Editing a nanobody against a bacterial HicB family antitoxin

The target was a HicB family antitoxin, from a bacterial type II toxin-antitoxin system. The site was mostly a face of beta strands and the loops next to them, with exposed aromatic, aliphatic and polar side chains and several glycines. All structures and binding effects here came from computation, not from measurement.

Target sequence, possibly one domain of the protein: MSHKFTAIVQQHGPFWIGWIVEVPGVNGQGSTRRELLDSLRSALRQTLEMNRDDALAAAEPPYEQEMIEVEAP

Starting nanobody: QVKLEESGGGSVQTGGSLRLTCAASGRTSSILLVGWFRQAPGKEREFVSGIEWSGSPLGYADSVKGRFTISRDNAKNTVDLQMNSLKPEDTAIYYCAAYGIEYSGSGGKPVVYWGQGTQVTVSS

Predicted complex (target, then binder):
Amino acid sequence: MSHKFTAIVQQHGPFWIGWIVEVPGVNGQGSTRRELLDSLRSALRQTLEMNRDDALAAAEPPYEQEMIEVEAP
Amino acid sequence: QVKLEESGGGSVQTGGSLRLTCAASGRTSSILLVGWFRQAPGKEREFVSGIEWSGSPLGYADSVKGRFTISRDNAKNTVDLQMNSLKPEDTAIYYCAAYGIEYSGSGGKPVVYWGQGTQVTVSS
Repeated sequence: MSHKFTAIVQQHGPFWIGWIVEVPGVNGQGSTRRELLDSLRSALRQTLEMNRDDALAAAEPPYEQEMIEVEAP
Repeated sequence: QVKLEESGGGSVQTGGSLRLTCAASGRTSSILLVGWFRQAPGKEREFVSGIEWSGSPLGYADSVKGRFTISRDNAKNTVDLQMNSLKPEDTAIYYCAAYGIEYSGSGGKPVVYWGQGTQVTVSS
């Protein structure tokens, strides 16, 4: 399941905060649980896209791309 | 670690205005949001307002809506609370709190840092 990620979600008084376990630095916040989850999805997508774009832009041709899958232990 | 320092408190008459500032220093990259809270004598600390570190307000307590405005200055690592149309009921010690996640290798740890507080007194 290459698209599943684990979110830790916590309520702190009037605020919700959370993060993605598998991708350190992907954090979110909101005033409701739903807002937090939307924040996390947006931050995660943006981070994954940016990391991919940056890595590809830095690669010097010639190169090839291969898709690999990793199962959780 | 994050250190917070409130400023801008003082005494004003009913209908007056004050602007509080919460200045953050240290590992501010870990901050996700900042909240303002207040505590009047003999009462529990209560939520006033909050803002994402990116600058989007997260909400206001009903008792301050339309009178208080929270904002952030990205250039100065500060969060401001503009308090207009002040009432005696707004008299309290005002605290800011920074909520964040600090990473130590394998995982994040939620953290909360509190300022020392600044007194606001609104007289009749």

Numbering runs sequentially along each chain, with no antibody scheme. At the start, the binder's L33, F37, F47, L58 and Y99 gathered around target F15, while CDR3 reached across to target W19 and N27. Each trial was compared with the working design, the best one up to that point.

Trial 1 changed I to W at position 101 and Y to H at position 103, both in CDR3. I101 had packed on target W19 and N27. Y103 had lain against target P24, G25 and N27, hydrogen bonding to N27 and the G25 backbone. Computed binding went down sharply, and the variant could not be placed with confidence. Tryptophan may have been too bulky, or histidine too short to make tyrosine's bonds.

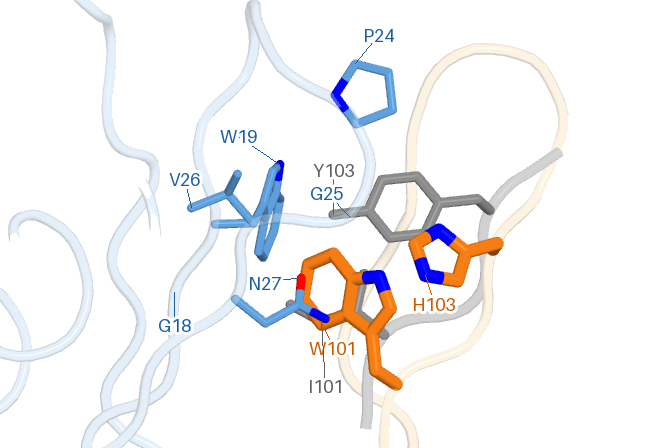
I to W at position 101 and Y to H at position 103 near target W19, P24, G25 and N27, with old side chains gray, new ones orange and target residues blue. Throughout, dashed lines are the polar contacts of just the one model drawn; the discussion ignores those that don't recur across predictions.

In trial 2 the edits were L to F at position 33 in CDR1 and L to N at position 58 in CDR2. Both leucines had touched target F15, with L33 also on Q29 and L58 on G30. The result was a large predicted loss, with no reliable pose. A ring could have crowded F15, and a polar amide would probably cover it poorly.

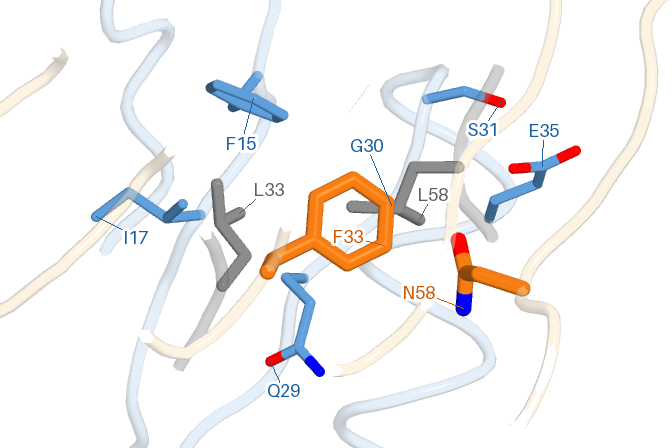
L to F at position 33 and L to N at position 58, with target F15, Q29 and G30.

Trial 3 paired E to N at position 52 in CDR2 with V to Q at position 112 in CDR3. E52 had rested on target Q29, and V112 had only grazed target H12. This variant was expected to be a weaker binder. Its placement was uncertain, so no contacts explained the drop.

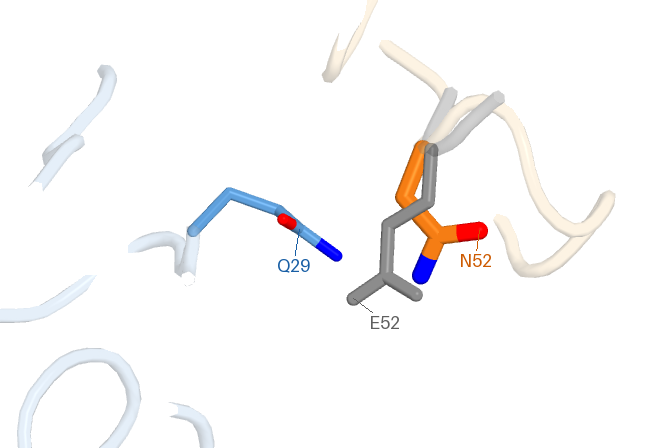
E to N at position 52, beside target Q29.

Trial 4 made E to M at position 52, the neighbor of target Q29, and Y to R at position 103, the tyrosine bonded to target G25 and N27. The pair was expected to reduce affinity greatly, and no dependable pose emerged. Arginine can donate hydrogen bonds, but its flexible, charged chain may have been a poor substitute for a flat ring against the loop.

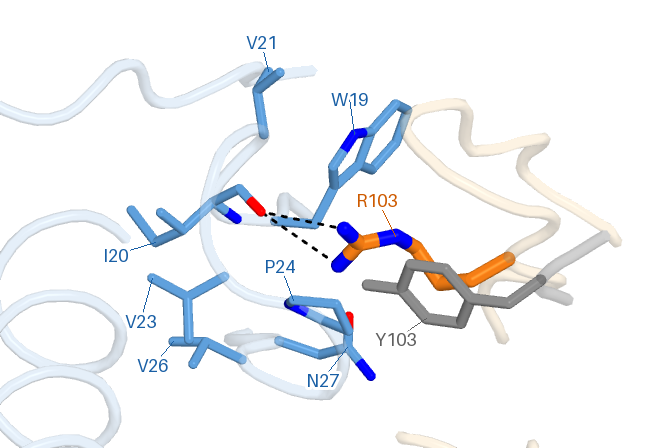
Y to R at position 103, with target W19, P24, V26 and N27.

For trial 5, the edits were L to A at position 58 and Y to V at position 99 in CDR3. L58 had contacted target F15 and G30, and Y99 had contacted target H12 and F15. Computed binding fell a long way, leaving the pose unresolved. Both replacements were smaller, so they may have stripped packing from around F15.

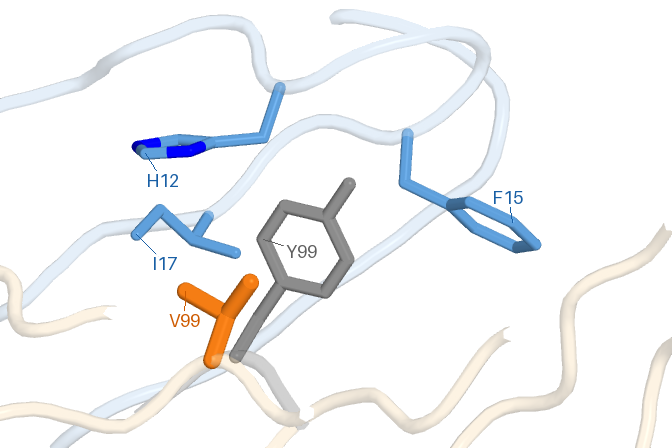
Y to V at position 99, with target H12, F15 and I17.

Trial 6 combined L to F at position 33, which had sat on target F15 and Q29, with Y to K at position 103, which had met target P24, G25 and N27. A steep loss was predicted, again without a trustworthy pose. Phenylalanine at 33 had now appeared in two losing pairs, though lysine's lack of a ring could also have accounted for this one.

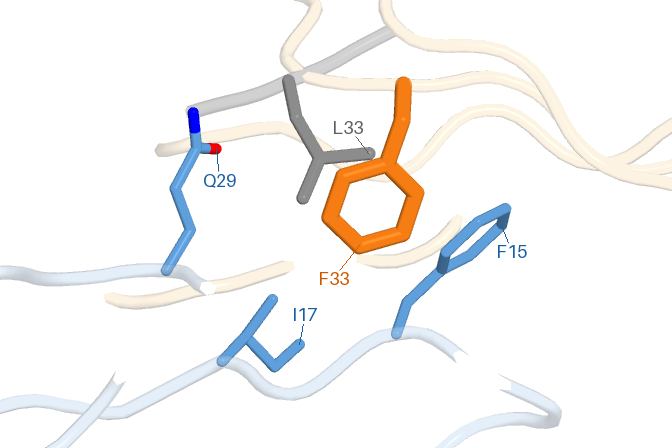
L to F at position 33, with target F15, I17 and Q29.

Trial 7 introduced G to R at position 35 in CDR1 and L to I at position 58. G35 had just brushed target F15, while L58 had packed on F15 and G30. The variant was expected to be a much weaker binder and had no convincing placement. Glycine may have left room for the F15 ring that arginine would fill, although isoleucine's different branching could also have mattered.

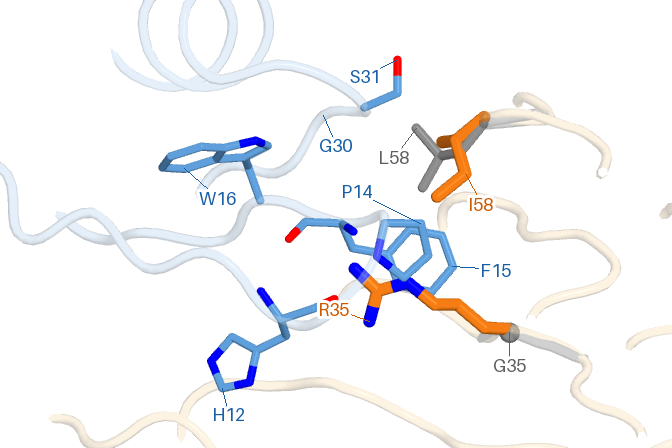
G to R at position 35 and L to I at position 58, overlaid on the earlier design's pose near target P14, F15 and G30.

In trial 8, L to Y at position 33 came with Y to E at position 103. The leucine had touched target F15 and Q29, and the tyrosine had bonded to target G25 and N27. Predicted affinity dropped heavily, and the binding mode was unclear. Position 33 may have lacked space for a ring, and a charged glutamate could not donate a hydrogen bond as tyrosine's hydroxyl can.

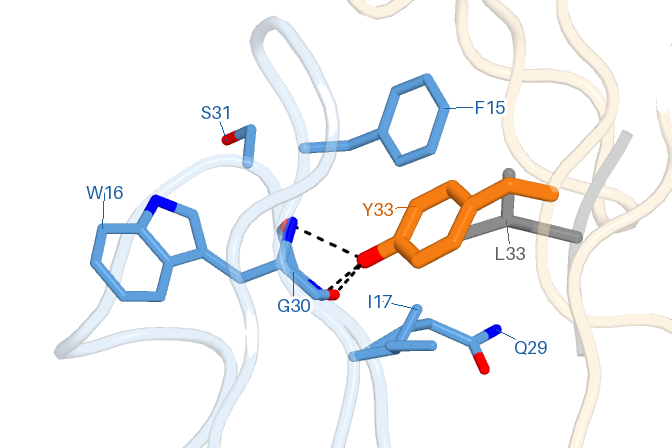
L to Y at position 33, with target F15, I17 and Q29.

Trial 9 edited two CDR3 tyrosines, Y to F at position 99 and Y to T at position 103. The first had packed on target H12 and F15, the second on target P24, G25 and N27. Computed binding went far down, with no settled pose. Threonine kept a hydroxyl but probably lacked the reach, making it the more obvious suspect.

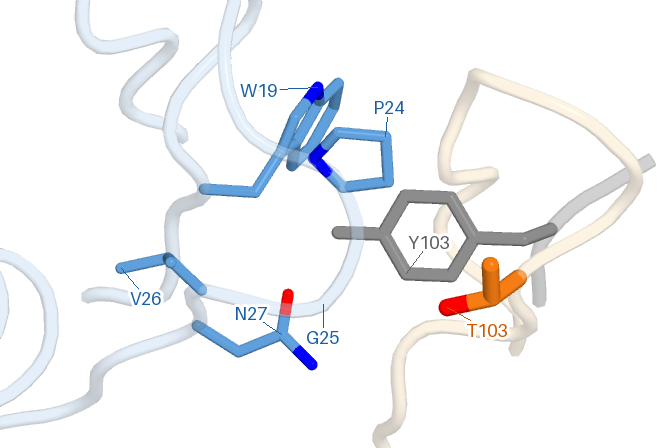
Y to T at position 103, with target P24, G25 and N27.

Trial 10 brought L to V at position 32 in CDR1 and G to E at position 100 in CDR3. L32 had leaned on target N27, and G100 had made only faint contact with target I17. These edits were expected to reduce affinity. V32 kept N27 and added I17, but E100 found no consistent partner, and binder L33 lost target Q29. An unpaired charge near hydrophobic I17 may have outweighed the added packing.

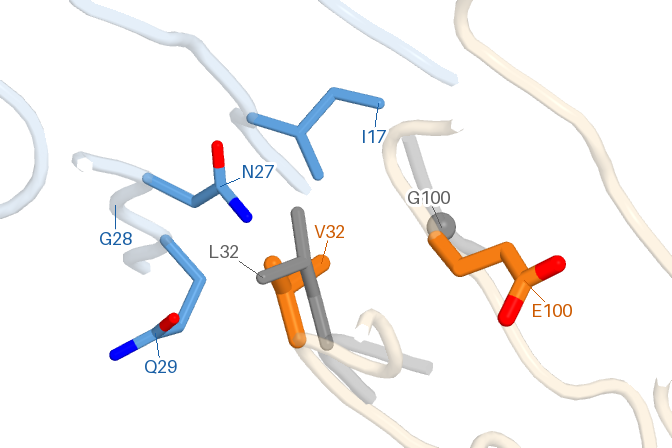
L to V at position 32 and G to E at position 100, with target I17, N27 and Q29.

The edits in trial 11 were L to Y at position 32, next to target N27, and Y to T at position 99, which had covered target H12 and F15. They gave a large predicted loss and an uncertain pose. Like valine earlier, threonine at 99 would probably have left a gap where the ring had been.

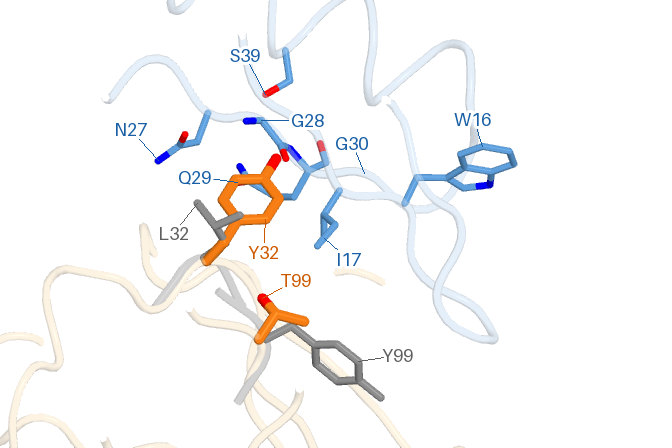
L to Y at position 32 and Y to T at position 99, overlaid on the earlier design's pose near target I17, N27 and Q29.

Trial 12 used L to D at position 32 and Y to F at position 99, replacing the residues on target N27 and on target H12 and F15, respectively. Binding was computed to be far weaker, with no credible placement. Burying aspartate may have been costly. Still, phenylalanine at 99 had now been in two losing pairs, so the tyrosine hydroxyl could not be assumed dispensable.

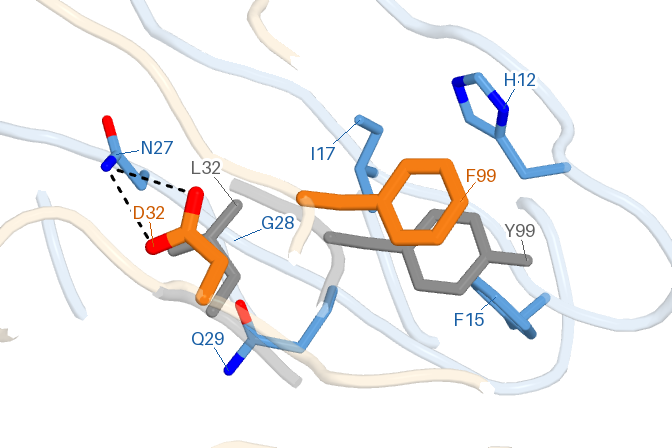
L to D at position 32 and Y to F at position 99, with target H12, F15 and N27.

Trial 13 joined L to F at position 32 with G to N at position 108 in CDR3. L32 had packed on target N27, and G108 had skimmed target W19. A major loss of affinity was predicted, and the pose remained doubtful. The ring may have been too large for position 32, or asparagine a poor match for the face of W19.

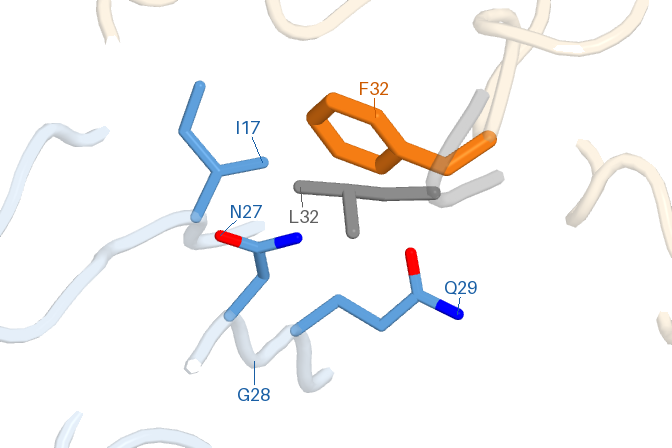
L to F at position 32, with target I17, N27 and Q29.

Trial 14 made L to K at position 32 and I to L at position 101. Both old residues had touched target N27, and I101 had also touched W19. Computed binding dropped steeply, without a firm pose. Lysine brought a charge to a packing position, and leucine, like tryptophan before it, lacked the branch close to the backbone that may have suited position 101.

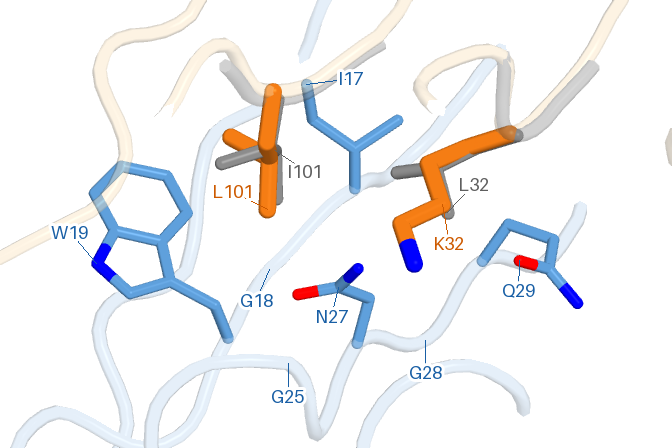
L to K at position 32 and I to L at position 101, overlaid on the earlier design's pose near target I17, W19 and N27.

Trial 15 changed E to A at position 52 and P to V at position 110 in CDR3. E52 had packed on target Q29, and P110 on target Q10 and W19. The pair was expected to enhance affinity, and both edits entered the working design. A52 still touched Q29, while V110 lay on H12 and I17 instead. Binder L33, Y99 and I101 also gained contact with I17, though Y103 lost P24 and its bond to the G25 backbone. Closer hydrophobic packing around I17 was a plausible cause, but neither edit was tested alone.

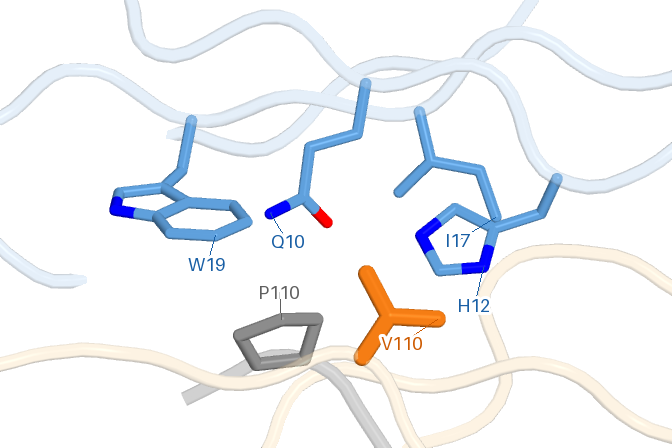
P to V at position 110, with target Q10, H12, I17 and W19.

Trial 16 changed I to V at position 101 and G to P at position 108. In the new working design, I101 had packed on target I17, W19 and N27, and G108 had hardly reached W19. Computed binding went up, and both edits were kept. V101 held W19 and N27 but let go of I17, and P108 packed on W19. Binder Y103 gave up a contact with W19 and recovered P24 and the G25 backbone bond. Proline's ring suits a tryptophan face and may have steadied the loop, while valine kept isoleucine's branching with less bulk. Their separate contributions were unknown.

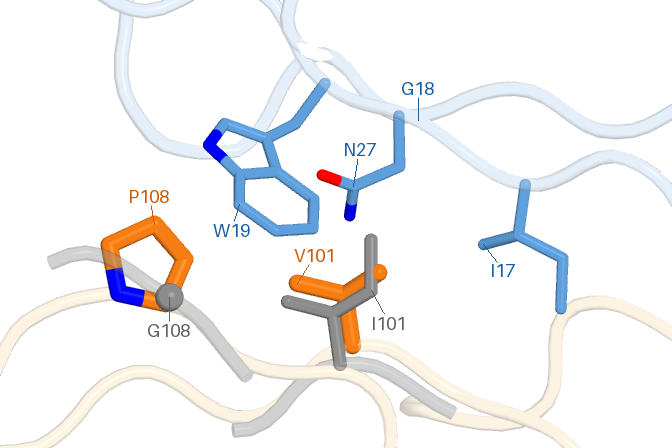
I to V at position 101 and G to P at position 108, with target I17, W19 and N27.

The best design overall carried A52, V101, P108 and V110. It was expected to be a much stronger binder than the start, with moderate confidence in the modelled interface.

Final nanobody: QVKLEESGGGSVQTGGSLRLTCAASGRTSSILLVGWFRQAPGKEREFVSGIAWSGSPLGYADSVKGRFTISRDNAKNTVDLQMNSLKPEDTAIYYCAAYGVEYSGSGPKVVVYWGQGTQVTVSS

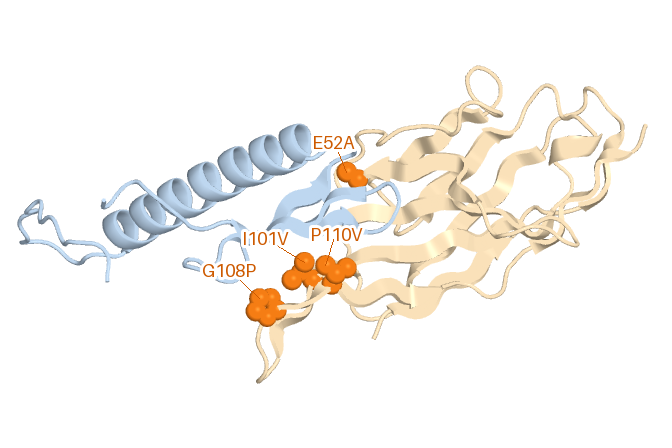
The whole final complex, with the target pale blue, the binder pale orange and side chains that differ from the start as orange spheres.

For this target, the predictions favored a hydrophobic and aromatic cradle for target F15, built from binder L33, F37, F47, L58 and Y99, with glycine left at 35. They favored compact nonpolar side chains across the strands: V110 on target H12 and I17, V101 and P108 on target W19, and A52 on target Q29. At target N27 they favored binder L32 for packing and Y103 for its ring and hydrogen bonds, including one to the G25 backbone. The things to avoid were rings at binder positions 32, 33 and 101, new charges at 32, 35 and 100, and replacements for L58, Y99 or Y103. Since every edit came in a pair and most losing variants had no reliable pose, these preferences are inferences rather than proven single-residue effects.